User: The target is ATP synthase subunit delta from an Acidobacteriota bacterium, possibly a single domain of it.

Target sequence: MSLGLVANRYAKALLQIALKEKSVTEMNQALHRFTEMQKSHSDLSNLIQLSIIHPKKKAQVVDLILEKSAFSVTFRHFVQVVTEAGRLPLLSQIQKRFNHLVDEREGCLEAKVSSAHPLTEDQKESLIALLSKRTGKKVRLACDMDPRLVGGLKVQVNSTIIDASIVGLLNQMKLKLLAQS

Starting binder: MSDDTGLFIKRRLLDSLADEFPLDDPEARRIYDEGMELFNRPDPTPGTKRRIDRAIERLERRYEERLAREAA

Predicted structure:
């Protein structure tokens, strides 16, 4: 069985309750926050991956952690359902599927931007406008810093589509940023 | 609301399985129908909730076994 199908089912279930409660943004942020906690705390990561712990006991321990970290009751219940089913190790895949479902619903693309220097707000707005016009979709930027990019800009669009016109435009923006250094 | 939230999520999981898995298999149909009936009971007991979990697990397992046979 594809683990992607399992993760998709849980992501759809979370989206349905998030839509009912008008909490889609909150649930998206909760998934991200918990996934980051897992990456930064080895004790939590080990707890999640251990298969010999009884699922109900694991769910109780995880819920105490989420309560102390001030996660919403809805997110805590979702994690309980996932944990009792023995599926907590899939949570990062569930998060990725949830993000994809939300993006599809809103007609939104994520563009990952890496740069050697922080982008100004004007530069971010220009890039969003350019990408939105070329893709026909609303674009959200995920910016990070990579000092190894000597005066350059790297942009990745979250999609299986590579558009040559987008590549050309990104190269022109790369040249402009290099001239500003 | 907390108990209702968990049951709402589990109902969506069972519905999603039924969308993915053709219920032309009589045993799969029986598992689905029994599981859906449990959601309609007032004041579900812990035993009812465990039966719901088992129904979801049984249908998932049956679907996985069918996919494995078809891939072979």
């Amino acid at each position: 069985m594809s683990l992607g199908l399992v993760a998709n089912r849980y992501a759809k279930a979370l989206l349905q309750i998030a839509l009912k409660e008008k909490s889609v943004t909150e649930m998206n942020q909760a998934l991200h926050r918990f996934t980051e906690m897992q990456k930064s705390h080895s004790d939590l990561s080990n707890l999640i991956q251990l298969s010999i712990i009884h699922p109900k006991k694991k769910a109780q321990v995880v819920d105490l952690i989420l309560e102390k970290s001030a996660f919403s009751v809805t997110f805590r219940h979702f994690v309980q359902v996932v944990t009792e089913a023995g599926r907590l190790p899939l949570l990062s895949q569930i998060q990725k599927r949830f993000n994809h479902l939300v993006d599809e619903r809103e007609g939104c693309l994520e563009a990952k931007v890496s740069s050697a220097h922080p982008l100004t707000e004007d530069q971010k707005e220009s890039l969003i406008a350019l990408l939105s016009k070329r893709t026909g979709k609303k674009v959200r930027l995920a910016c990070d810093m990579d000092p190894r990019l000597v005066g350059g800009l790297k942009v990745q669009v979250n999609s299986t589509i590579i558009d040559a016109s987008i590549v050309g435009l990104l190269n022109q923006m790369k040249l402009k940023l290099l001239a500003q250094s | 609301m907390s108990d209702d939230t968990g049951l709402f999520i589990k109902r969506r999981l069972l519905d999603s399985l039924a969308d993915e898995f053709p219920l032309d298999d009589p045993e799969a149909r029986r598992i689905y129908d029994e599981g859906m009936e449990l959601f309609n009971r007032p004041d579900p007991t812990p035993g009812t909730k465990r039966r719901i979990d088992r129904a979801i697990e049984r249908l998932e397992r049956r679907y996985e076994e069918r996919l494995a046979r078809e891939a072979a």

All structures and binding effects here are computed predictions, untested by experiment.

The first step is T5->W. In the binder's first helix, T5 rests against target I17, T74 and H77. What does tryptophan do?

Advisor: Predicted binding is reduced, and the binder has no reliable placement. The large ring probably cannot fit where threonine sits. The starting design remains the current lead.

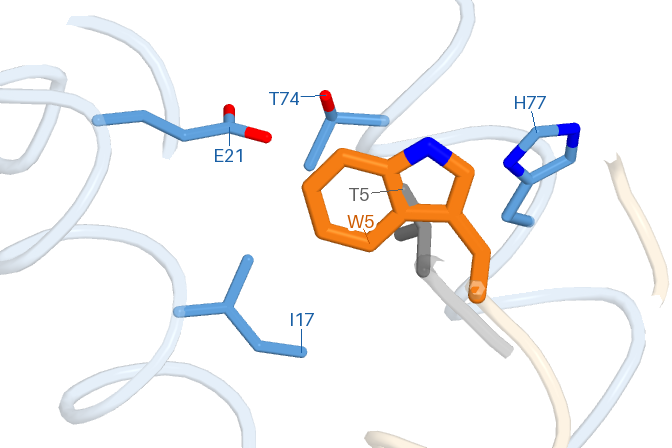
T5->W, with the old side chain in gray, the new one in orange, and target I17, E21, T74 and H77 in blue. Each close-up shows one of several predicted models, with close polar atoms joined by dashes; the text follows the consensus of the predictions, so the two can differ.

User: Binder R12 touches target A13 and Q16. What about R12->K?

Advisor: Predicted binding is essentially unchanged. Lysine meets the same residues, suggesting that either long, positive side chain serves. The current lead keeps R12.

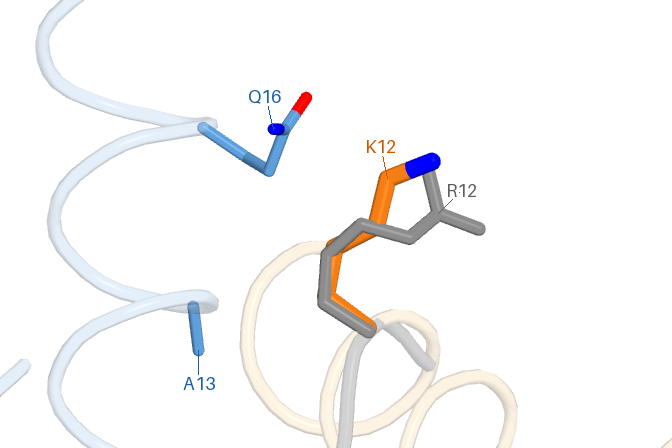
R12->K beside target A13 and Q16.

User: Next is F8->Y + R50->E + Y63->F + E64->T. Binder F8 lies against target Q16, I17 and K20, while R50 has no consistent partner. Y63 grazes target L5 and R9, and E64 grazes target M1 and R87.

Advisor: The combination comes out behind in the prediction and is dropped. Its position on the target is uncertain, and no single mutation can be blamed.

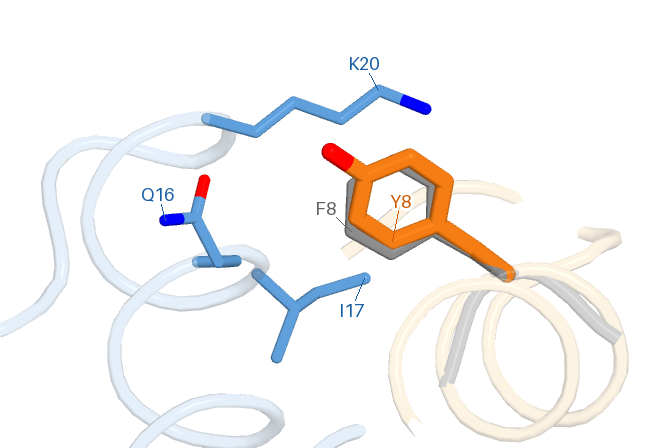
F8->Y overlaid on the earlier design's pose, with target Q16, I17 and K20.

User: And I9->D + K10->R + S16->E + M36->R? Binder I9 contacts target F78 and V81, K10 contacts target V81, and S16 contacts target R9. M36 makes no lasting contact.

Advisor: This set is predicted to weaken binding and is discarded. No dependable complex emerges. Placing aspartate's charge against a hydrophobic patch is a plausible cause, though this step does not isolate it.

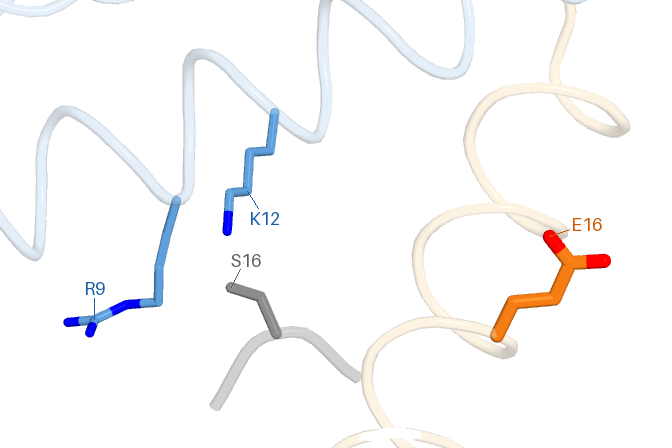
S16->E overlaid on the earlier design's pose, with target R9 and K12.

User: K49, in the binder's third helix, has no stable contact with the target. How does K49->M fare?

Advisor: Predicted binding is improved, and M49 joins the current lead. Methionine has no stable target partner either, so the contacts do not explain the gain.

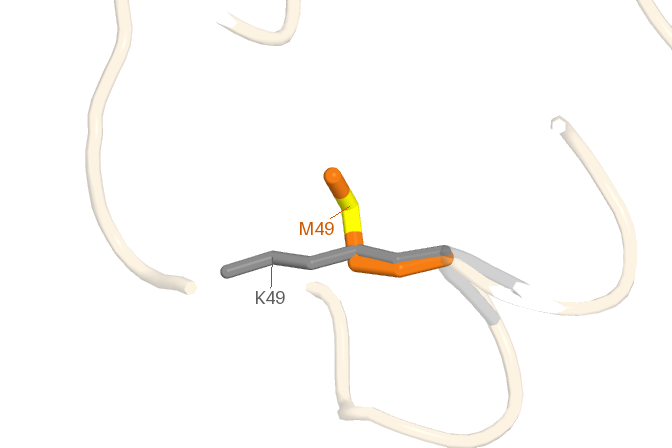
K49->M, with no target residue near enough to draw.

User: Binder E20 lies against target R9 and forms a salt bridge with it. What happens with E20->R?

Advisor: Predicted binding is greatly reduced, so E20 stays. The variant cannot be placed with confidence, probably because reversing the charge turns attraction to target R9 into repulsion.

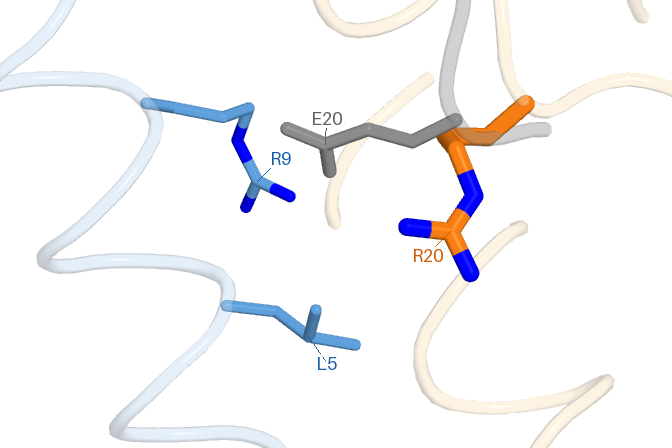
E20->R overlaid on the earlier design's pose, with target L5 and R9.

User: What about I9->V alone, where the binder's isoleucine meets target F78 and V81?

Advisor: It is predicted to diminish binding and is not kept. The model settles on no clear arrangement. Valine is still hydrophobic but one carbon smaller, and may leave this patch underfilled.

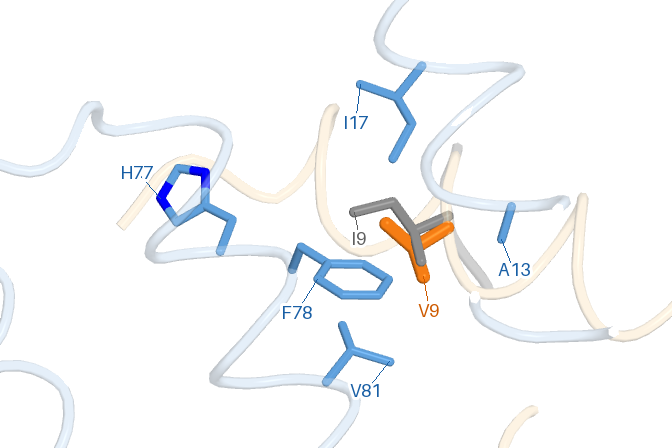
I9->V among target A13, I17, H77, F78 and V81.

User: Binder T5 still sits against target I17, T74 and H77. What does T5->S do?

Advisor: It comes out ahead in the prediction and is carried forward. Serine hydrogen-bonds to target H77 in place of threonine's packing, and binder I9 gains contact with target I17. Removing a methyl group may let the helix settle more snugly.

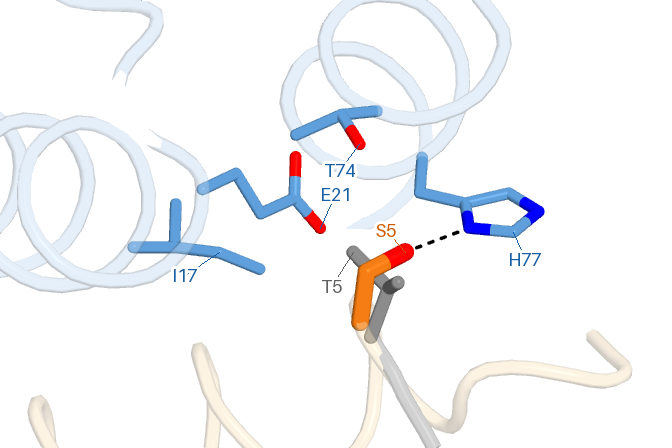
T5->S with target I17, E21, T74 and H77.

User: Next door, binder G6 only brushes target H77 and V81. How about G6->I?

Advisor: This mutation is predicted to strengthen binding and enters the current lead. Isoleucine nestles against both residues, probably covering surface that glycine leaves open. Replacing flexible glycine may also steady the helix.

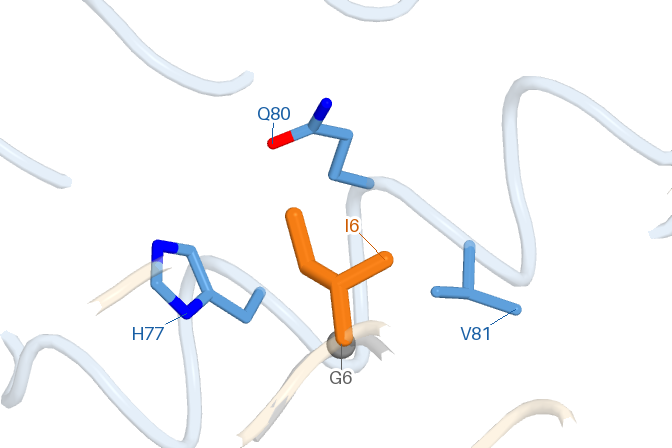
G6->I beside target H77, Q80 and V81.

User: Y63, in the binder's third helix, lightly touches target L5 and R9. What follows from Y63->V?

Advisor: Predicted binding stays about level, and Y63 is retained. Valine only grazes target R9, and binder S16 loses its contact with that arginine. The aromatic ring appears to contribute little.

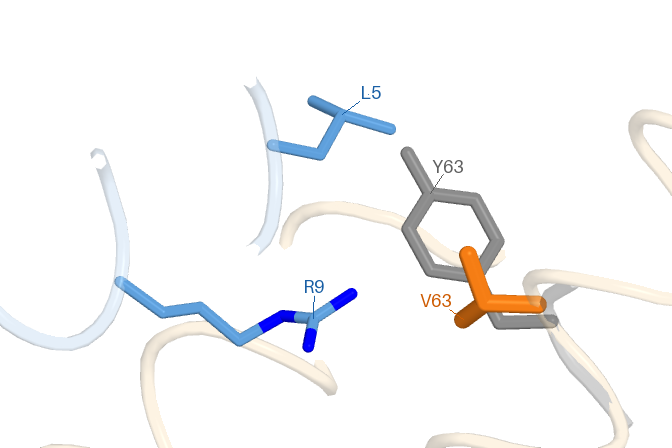
Y63->V near target L5 and R9.

User: Further along that helix, binder L67 skims target L5. What about L67->R?

Advisor: There is no appreciable change in predicted binding, so the current lead stands. Arginine makes fuller contact with target L5, presumably through its hydrocarbon stem, without an evident benefit.

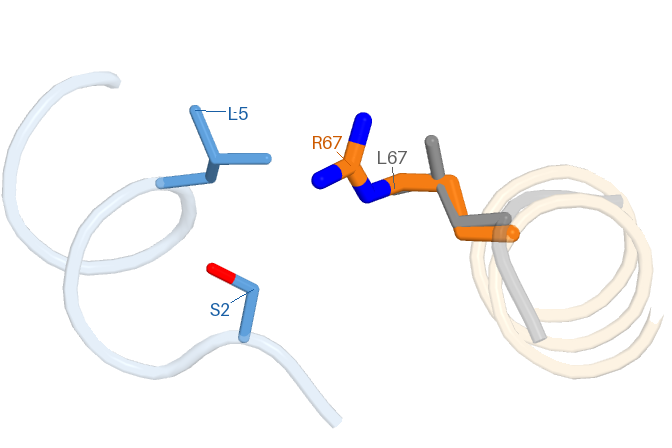
L67->R near target S2 and L5.

User: Binder F8 leans on target Q16, I17 and K20. How does F8->W compare?

Advisor: It comes out behind in the prediction, and F8 stays. Tryptophan touches the same residues, so the contacts alone give no explanation. Its larger ring may fit less comfortably.

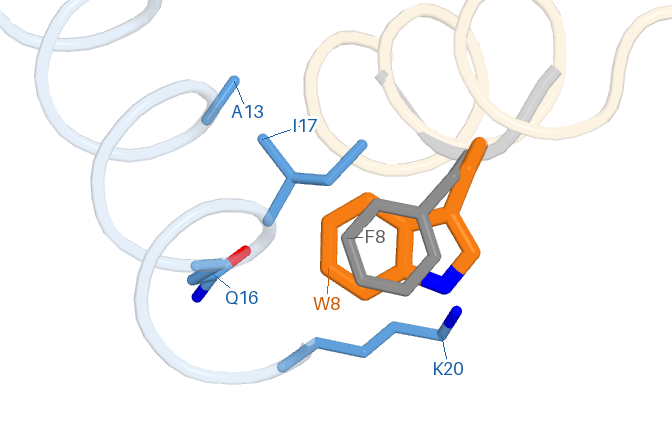
F8->W with target A13, Q16, I17 and K20.

User: P44 lies in a binder loop with no regular target partner. Does P44->I matter?

Advisor: Predicted binding is effectively unchanged, and the mutation is left out. Isoleucine does not engage the target either, consistent with a position outside the interface.

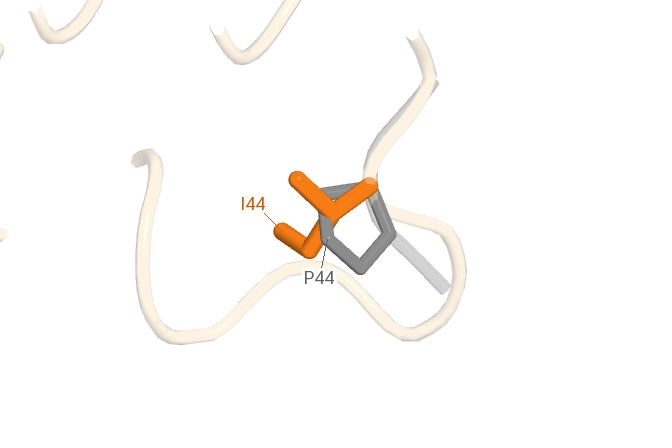
P44->I, with no target residue close enough to show.

User: Binder I9 now contacts target I17, F78 and V81. What does I9->L give?

Advisor: The prediction is roughly a tie, so the current lead keeps I9. Leucine holds those contacts and also reaches target A13. Together with the valine result, this suggests that hydrophobic volume matters more here than branching.

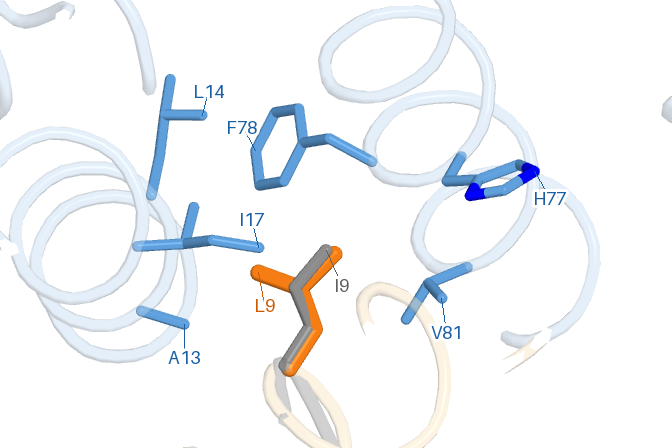
I9->L among target A13, L14, I17, H77, F78 and V81.

User: Binder K10 rests on target V81. What about K10->A?

Advisor: It is predicted to weaken binding sharply, so K10 remains. No trustworthy pose is found. Alanine probably cannot reach target V81 as lysine's long stem does, and the lost charge may also matter. That contact alone hardly explains so large a drop.

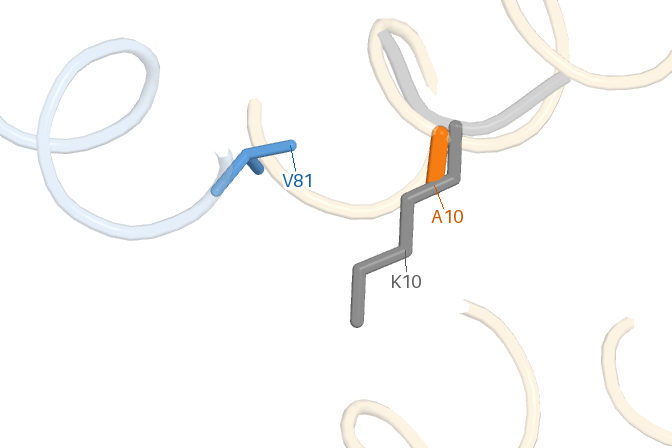
K10->A beside target V81.

User: How does D3->G + I9->L + P22->G + L67->R fare? In the binder's loops, D3 brushes target H77 and P22 has no steady partner. Binder I9 meets target I17, F78 and V81, and binder L67 skims target L5.

Advisor: Together they are predicted to boost binding, and this becomes the current lead. Binder L9 adds target A13 to its contacts, R67 sits against target L5, and neither glycine holds a target contact. I9->L and L67->R are each about neutral alone, so the gain could come from the loop mutations or from the combination.

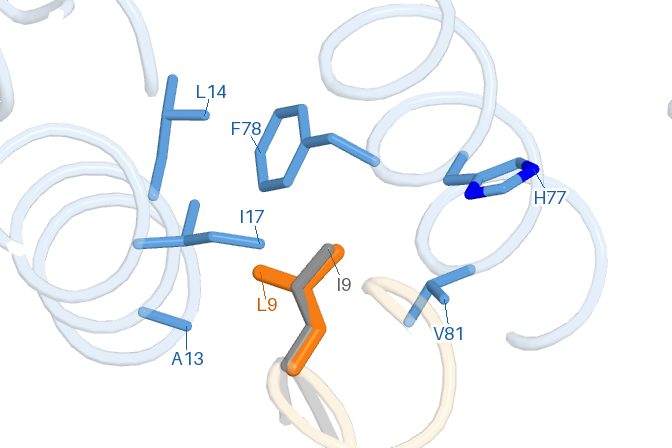
I9->L in the combined variant, with target A13, L14, I17, H77, F78 and V81.

User: Which design is best overall?

Advisor: The current lead, carrying D3->G + T5->S + G6->I + I9->L + P22->G + K49->M + L67->R. Its predicted binding is greatly improved over the start, and its interface is modeled with confidence.

Final binder: MSGDSILFLKRRLLDSLADEFGLDDPEARRIYDEGMELFNRPDPTPGTMRRIDRAIERLERRYEERRAREAA

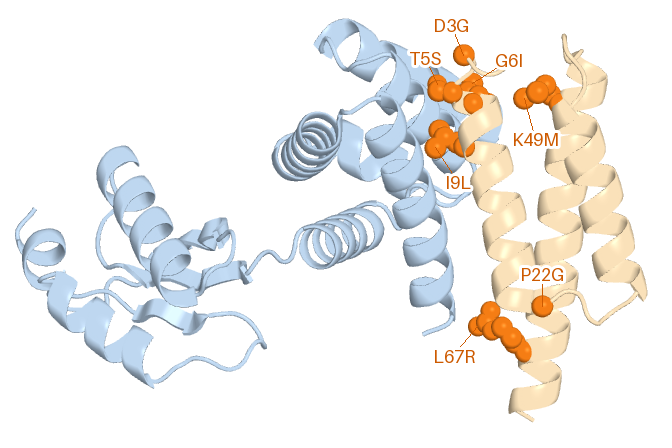
The whole final complex, with the target in pale blue, the binder in pale orange, and side chains that differ from the start as orange spheres.

User: What does this target want from a binder?

Advisor: The predictions favor a first helix that lays hydrophobic side chains across target A13, I17, F78 and V81. That means leucine or isoleucine at binder position 9, isoleucine over glycine at 6, and phenylalanine over tryptophan at 8. Alongside, they favor a small serine at 5 to hydrogen-bond with target H77, and a long lysine at 10 to reach target V81.

Target R9 is the other focus. It forms salt bridges with binder E20 and E60, and the latter also pairs with target R87. Binder L13, S16 and L17 surround target R9, though of this group only E20 is mutated alone. Methionine is favored at binder position 49 for unclear reasons, while 12, 44, 63 and 67 tolerate the single mutations tried.

The predictions argue against tryptophan at binder position 5 or 8, against shrinking 9, and most strongly against cutting 10 back to alanine or putting a positive charge at 20, opposite target R9.